Interviewer: A histidine sits in one of the helices at this site. What protein does it belong to, and what is facing it?

Designer: The target is a DUF1871 family protein from Pseudomonadota, possibly just one domain, and the binder is a nanobody. All structures and binding effects here come from computational prediction, with nothing measured at the bench.

Interviewer: The target sequence is: MNSSTNALEIEVHKILLQEWDPIGIQSIPEAQNEYDSYVLGICKMLGEGLATEKLYEHLRWIESEHMGLDGDEHHTGHVAKKLANLLK

The starting nanobody, numbered sequentially rather than by an antibody scheme, is: QVQLVESGGGLVQAGGSLRLSCAASGILLILLKMAWYRQDPGKQRALVARINPKGKAEYDDSVKGRFTISRDNAKNTVHLQMNSLKPEDTAVYYCNAYRLATYRNYWGQGTQVTVSS

Here is the predicted structure of the unmutated complex.
Amino acid sequence: MNSSTNALEIEVHKILLQEWDPIGIQSIPEAQNEYDSYVLGICKMLGEGLATEKLYEHLRWIESEHMGLDGDEHHTGHVAKKLANLLK
Amino acid sequence: QVQLVESGGGLVQAGGSLRLSCAASGILLILLKMAWYRQDPGKQRALVARINPKGKAEYDDSVKGRFTISRDNAKNTVHLQMNSLKPEDTAVYYCNAYRLATYRNYWGQGTQVTVSS
């Protein structure tokens, strides 16, 4: 069904908000959907079987090039591994 | 509806100070990278100062040490403290907001700063 959110999208959304959260908004009720625009793209990358390193590079690109943040390479690496494990 | 409203501009003598304010409504400031731009007649807008949600600031070389950008998340405002003003600082100053997660830019209508010698 095109109107339902599948289990992968739910888990990716949780990880982006609760683990990745480069802006620091996870506890702000008005901002819970702020990362939604990234969820489907990451789900597509996972469904295509892209390597963990590609997920890492994608997240780092968002943090640095779009958001202008220094980021935390080790933290983002852990997030990428957690995302990659969703389809094991 | 996201809106940005600048205030604090005006006429000031060289060597004086002004404090510009930019009030954001319709969106939380923490979701935004904020900036001040200036525009001289007949020219494109130029970056003066920028501050990310974590408080890291960047400045154009011409204003380093004289201007300070800051953010007050509780009041949903960003400020530009302009010290040691020079006649060449005369311009219209614009507040800019960039929504990090959606890449959208928002602009205020500008506030005039005039520095007389």

The first step changes binder Tyr103 to Phe, in CDR3, where the tyrosine rests against target His66. Does predicted binding drop?

Designer: No, it holds steady. Phenylalanine meets the same histidine, so the hydroxyl seems dispensable. Ties leave the current lead in place.

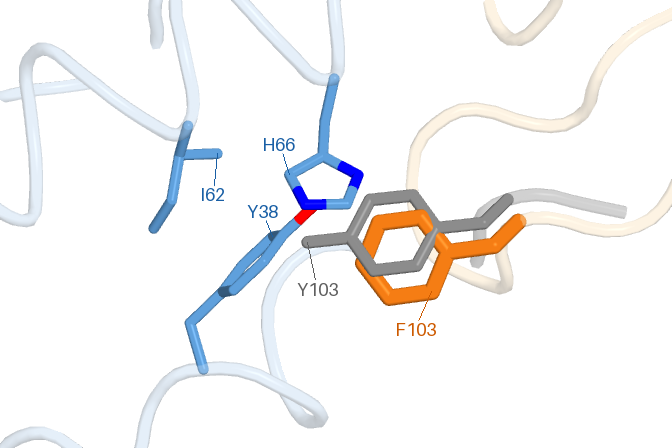
Tyr103 to Phe near target Tyr38, Ile62 and His66, with the old side chain gray, the new orange and the target's residues blue. Throughout, dashed lines are the polar contacts of just the one model drawn; only those that persist from model to model count as bonds in the text.

Interviewer: Binder Tyr98 in CDR3 also leans on target His66. Is Tyr98 to Val predicted to improve on the current lead?

Designer: No, they are roughly equal. Valine only grazes the histidine, suggesting the ring contributes little.

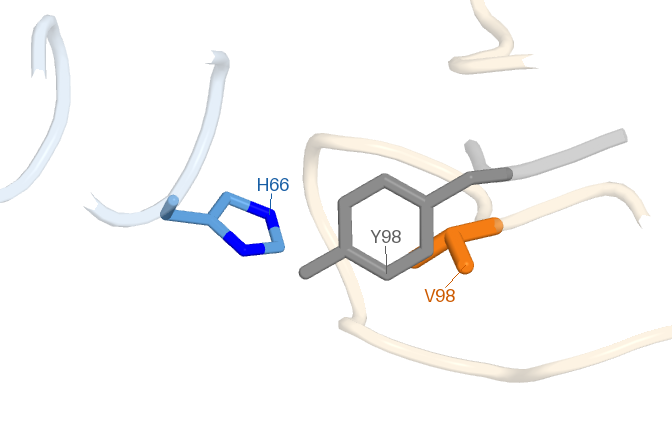
Tyr98 to Val beside target His66.

Interviewer: Next is Leu100 to Ile, at a CDR3 residue lying against target Ile23 and Met67. Is that the better binder?

Designer: No, it is predicted to be comparable. Isoleucine keeps Met67 but loses Ile23, and similar hydrophobic bulk apparently suffices.

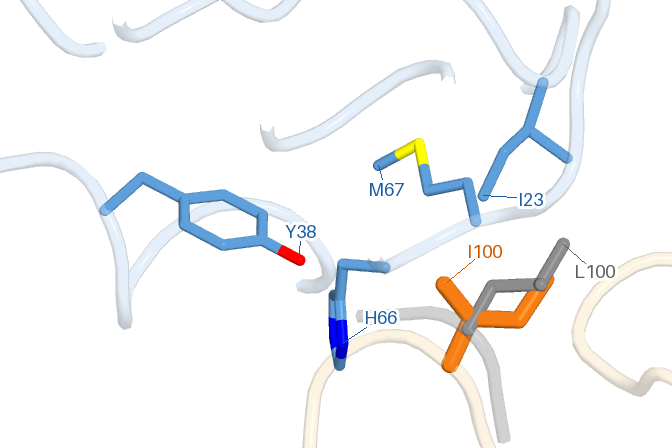
Leu100 to Ile among target Ile23, Tyr38, His66 and Met67.

Interviewer: Back at the ring touching target His66, does Tyr98 to Asn sacrifice binding strength?

Designer: No, modelled strength is preserved. Asparagine hardly reaches the histidine, so a smaller residue seems acceptable whether polar or not.

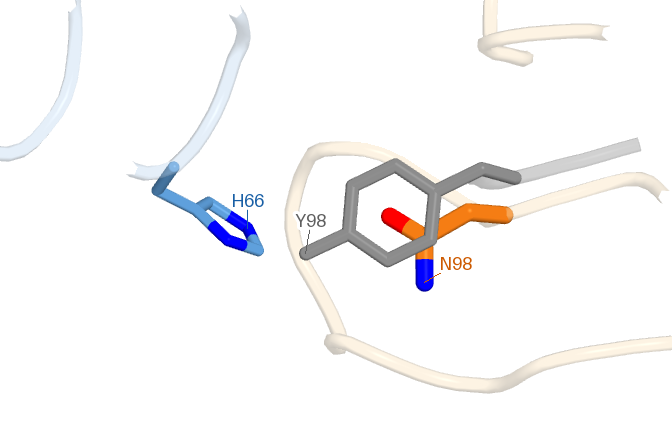
Tyr98 to Asn beside target His66.

Interviewer: Binder Ala101 in CDR3 touches target Glu34, and its backbone hydrogen-bonds to target Ser37. With Ala101 to Met, does predicted binding fall?

Designer: No, it stays level. Methionine spreads across target Ile23, Glu34, Tyr35, Tyr38 and Met67, but the backbone bond disappears, perhaps cancelling the gain.

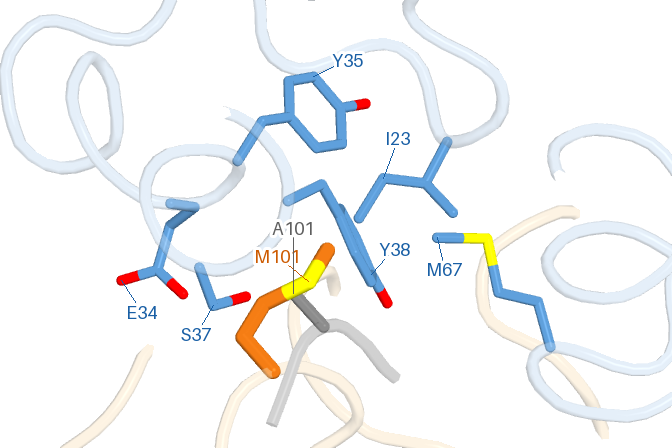
Ala101 to Met among target Ile23, Glu34, Tyr35, Ser37, Tyr38 and Met67.

Interviewer: Arg104 in CDR3 has no stable contact with the target. Is Arg104 to Glu an expected improvement?

Designer: No, it comes out about even. Glutamate makes no lasting contact either, which may be why this design tolerates the charge reversal.

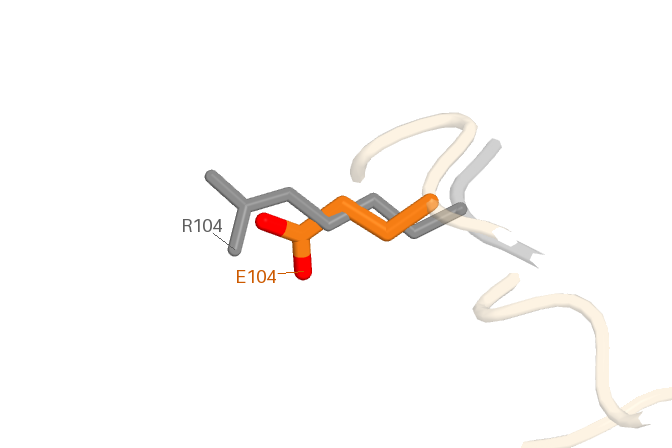
Arg104 to Glu, with no target residue close enough to draw.

Interviewer: In CDR1, binder Leu31 sits against target Ile25 and Glu34. Is Leu31 to Asn predicted to bind better?

Designer: No, far worse, and the nanobody can no longer be placed with confidence. A polar amide is probably a poor replacement for leucine against that isoleucine.

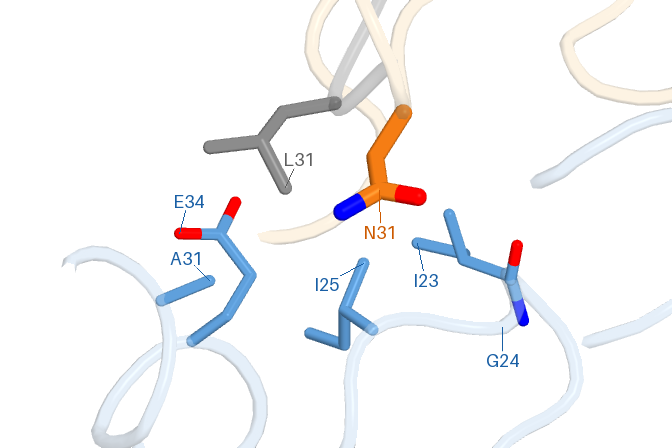
Leu31 to Asn, overlaid on the earlier pose, near target Ile23, Gly24, Ile25, Ala31 and Glu34.

Interviewer: Take the other tyrosine on target His66 again. Does Tyr103 to Asn cost any strength?

Designer: No, predicted strength improves, and this becomes the current lead. Asparagine hydrogen-bonds to His66, and the interface shifts: binder Ile30 reaches target Ile25, binder Leu31 moves from Ile25 to target Ala31, and binder Lys33 meets target Met67. The gain may owe as much to that resettling as to the bond.

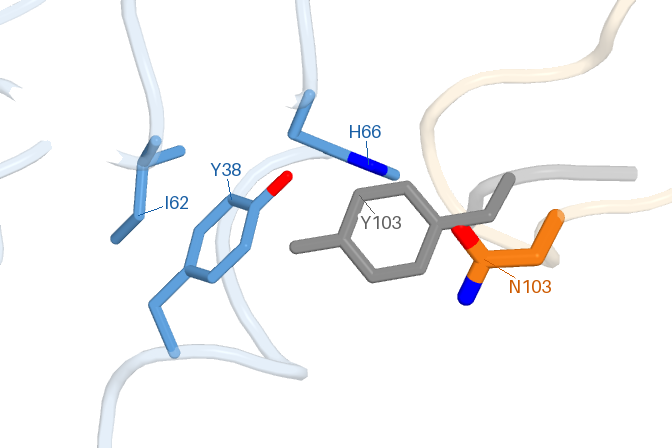
Tyr103 to Asn near target Tyr38, Ile62 and His66.

Interviewer: Leu32 in CDR1 makes no consistent contact with the target. Judge Leu32 to Phe: does computed binding drop?

Designer: Yes, it drops, and no reliable pose emerges. The contacts don't explain why.

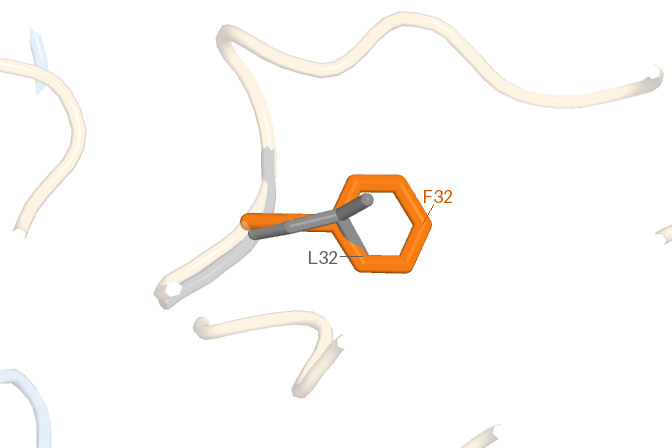
Leu32 to Phe, with no target residue within drawing range.

Interviewer: Binder Leu28 in CDR1 just brushes target Ile28 and Glu30. Is Leu28 to Tyr predicted to beat the current lead?

Designer: No, it falls behind. Tyrosine presses against both, but binder Ile30 loses its hold on target Ile28. The ring may be displacing a useful neighbour.

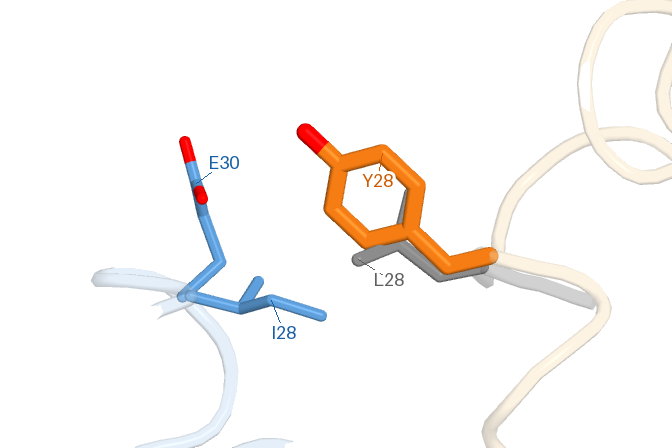
Leu28 to Tyr beside target Ile28 and Glu30.

Interviewer: Binder Ala101 now only skims target Glu34 and Ser37. Does Ala101 to Ser make the better binder?

Designer: No, it is predicted to be worse. Serine touches and hydrogen-bonds to Glu34, but binder Lys33 stops packing against target Met67, as does binder Leu100 against target His66. The new bond may pull the loop out of position.

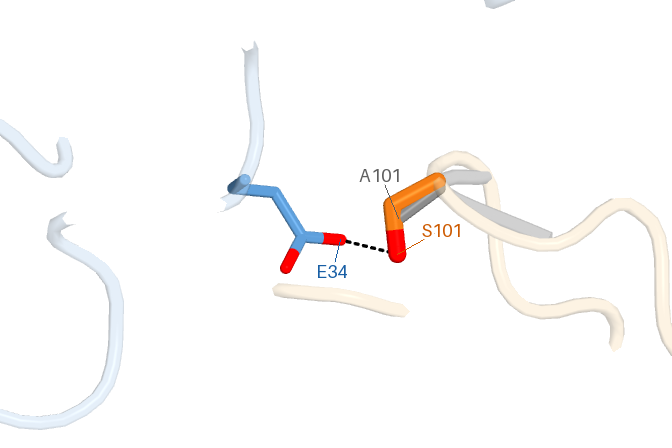
Ala101 to Ser beside target Glu34.

Interviewer: Binder Leu100 now nestles against target Ile23, His66 and Met67, with a backbone hydrogen bond to His66. Does Leu100 to Arg sacrifice strength?

Designer: Yes, predicted strength falls sharply, leaving no trustworthy pose. A long, charged side chain is likely a bad fit for this largely hydrophobic spot.

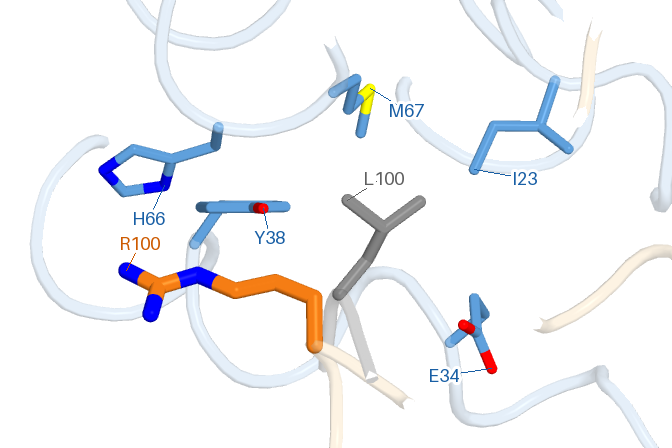
Leu100 to Arg among target Ile23, Glu34, Tyr38, His66 and Met67.

Interviewer: Starting from those same contacts, does binding weaken with Leu100 to Ile on the current lead?

Designer: No, the prediction holds steady. Isoleucine keeps the backbone bond though the packing fades, so hydrophobic character may matter more than exact fit.

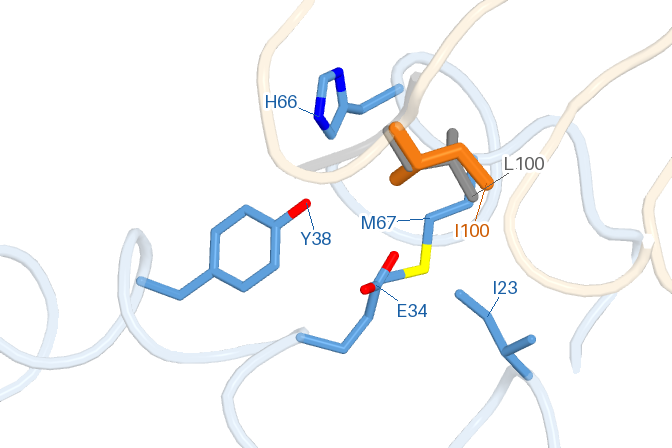
Leu100 to Ile among target Ile23, Glu34, Tyr38, His66 and Met67.

Interviewer: Binder Arg104 still lacks a stable contact. Is Arg104 to Glu a predicted improvement on this lead?

Designer: No, this time it is a setback. Glutamate stays clear of the target, yet contacts shift elsewhere: binder Lys33 loses target Met67 and its hydrogen bond to the His66 backbone, while binder Tyr98 gains a bond to that backbone. The effect looks indirect and dependent on the surrounding design.

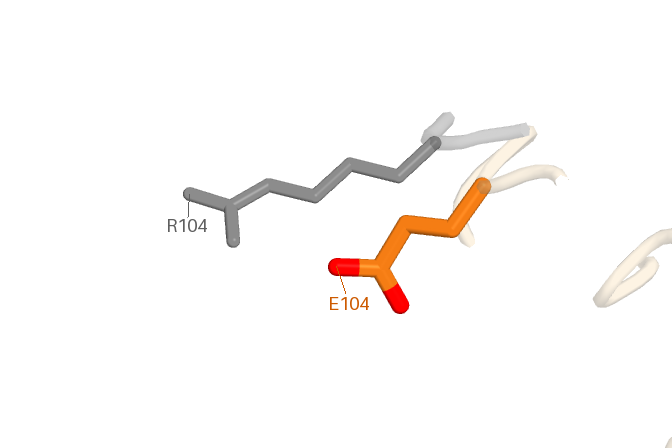
Arg104 to Glu, with no target residue near enough to show.

Interviewer: In CDR2, binder Asn52 hydrogen-bonds to the backbone of target Gly68 and touches target Leu69. Is Asn52 to Gly the stronger binder?

Designer: Yes, it is predicted to be better and becomes the current lead. Glycine scarcely touches target Met67 and Gly68, but binder Pro53 settles onto Leu69, and binder Ile30 trades target Ile28 for Ile23, which binder Leu100 releases. Removing the side chain plausibly lets CDR2 sit more snugly.

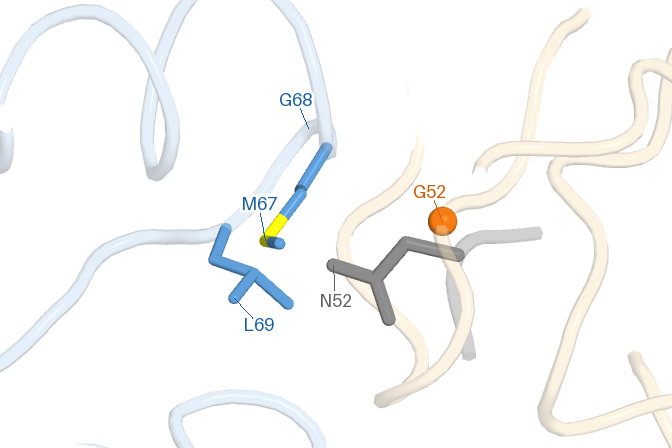
Asn52 to Gly beside target Met67, Gly68 and Leu69.

Interviewer: By now binder Asn103 makes only glancing contact with target His66. Does Asn103 to Lys give up strength?

Designer: No, expected strength is unchanged. Lysine lies against the histidine, suggesting asparagine's earlier hydrogen bond isn't essential here. The asparagine stays.

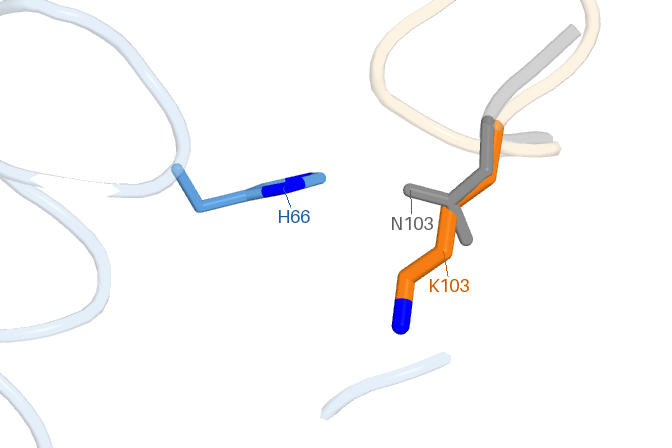
Asn103 to Lys beside target His66.

Interviewer: Binder Tyr98 still rests on target His66. With Tyr98 to Trp, does predicted binding decline?

Designer: Yes, steeply, and the pose becomes unreliable. Since smaller residues are tolerated in the starting design, the larger ring probably lacks room.

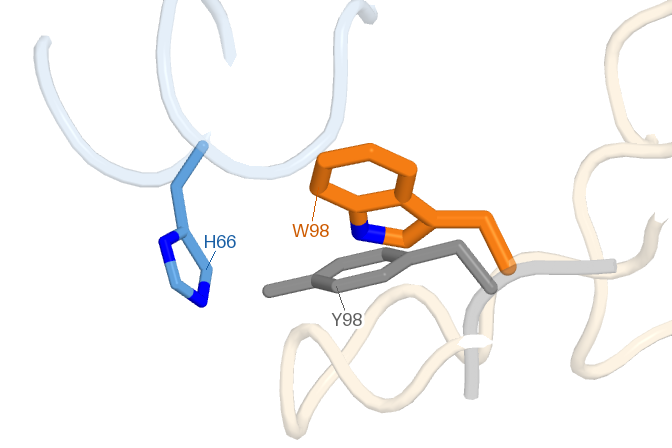
Tyr98 to Trp beside target His66.

Interviewer: Binder Leu32 remains without a lasting target contact. Is Leu32 to Phe predicted to improve on the lead that carries Gly52?

Designer: Yes, it is an improvement, and it is kept. Phenylalanine has no steady contact either, so the interface offers no direct explanation. This substitution is harmful with Asn52 and helpful with Gly52, perhaps because the glycine changes how the loops fit together.

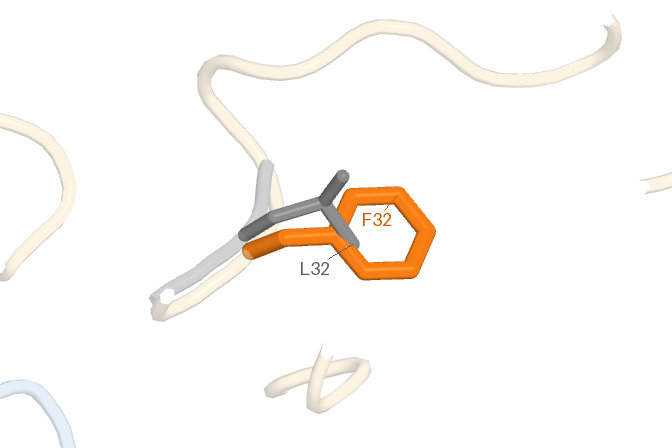
Leu32 to Phe, with no target residue close enough to draw.

Interviewer: Which design is best overall?

Designer: The one combining Tyr103 to Asn, Asn52 to Gly and Leu32 to Phe. It is predicted to bind far better than the start, with moderate confidence in the interface.

Its sequence is: QVQLVESGGGLVQAGGSLRLSCAASGILLILFKMAWYRQDPGKQRALVARIGPKGKAEYDDSVKGRFTISRDNAKNTVHLQMNSLKPEDTAVYYCNAYRLATNRNYWGQGTQVTVSS

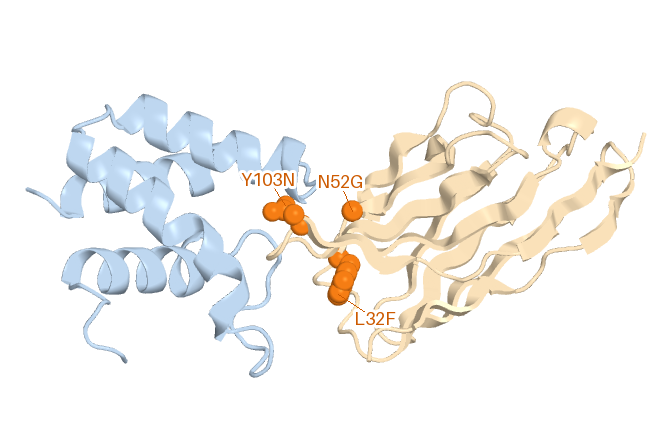
The final complex, with the target pale blue, the binder pale orange and side chains that differ from the start as orange spheres.

Interviewer: So what does this target want from a binder?

Designer: The predictions favor hydrophobic side chains at the center: binder Leu100, or isoleucine, by target His66 and Met67, and binder Leu31 against target Ala31 and Glu34. Binder Leu28 and Ile30 cover the target's Ile23, Ile25 and Ile28, while binder Pro53 meets target Leu69.

Around these, binder Arg99 and Lys56 form salt bridges with target Glu34 and Asp70 respectively, and binder Lys33 and Lys54 hydrogen-bond to the target backbone at His66 and Pro22. No step tests those directly.

On the binder, the predictions also favor glycine at 52, phenylalanine at 32 only alongside it, and asparagine or lysine at 103. They argue against asparagine at 31, arginine at 100, tryptophan at 98, tyrosine at 28, serine at 101 and, once Asn103 is present, glutamate at 104. An added contact seems worthwhile only if the surrounding loops keep their fit.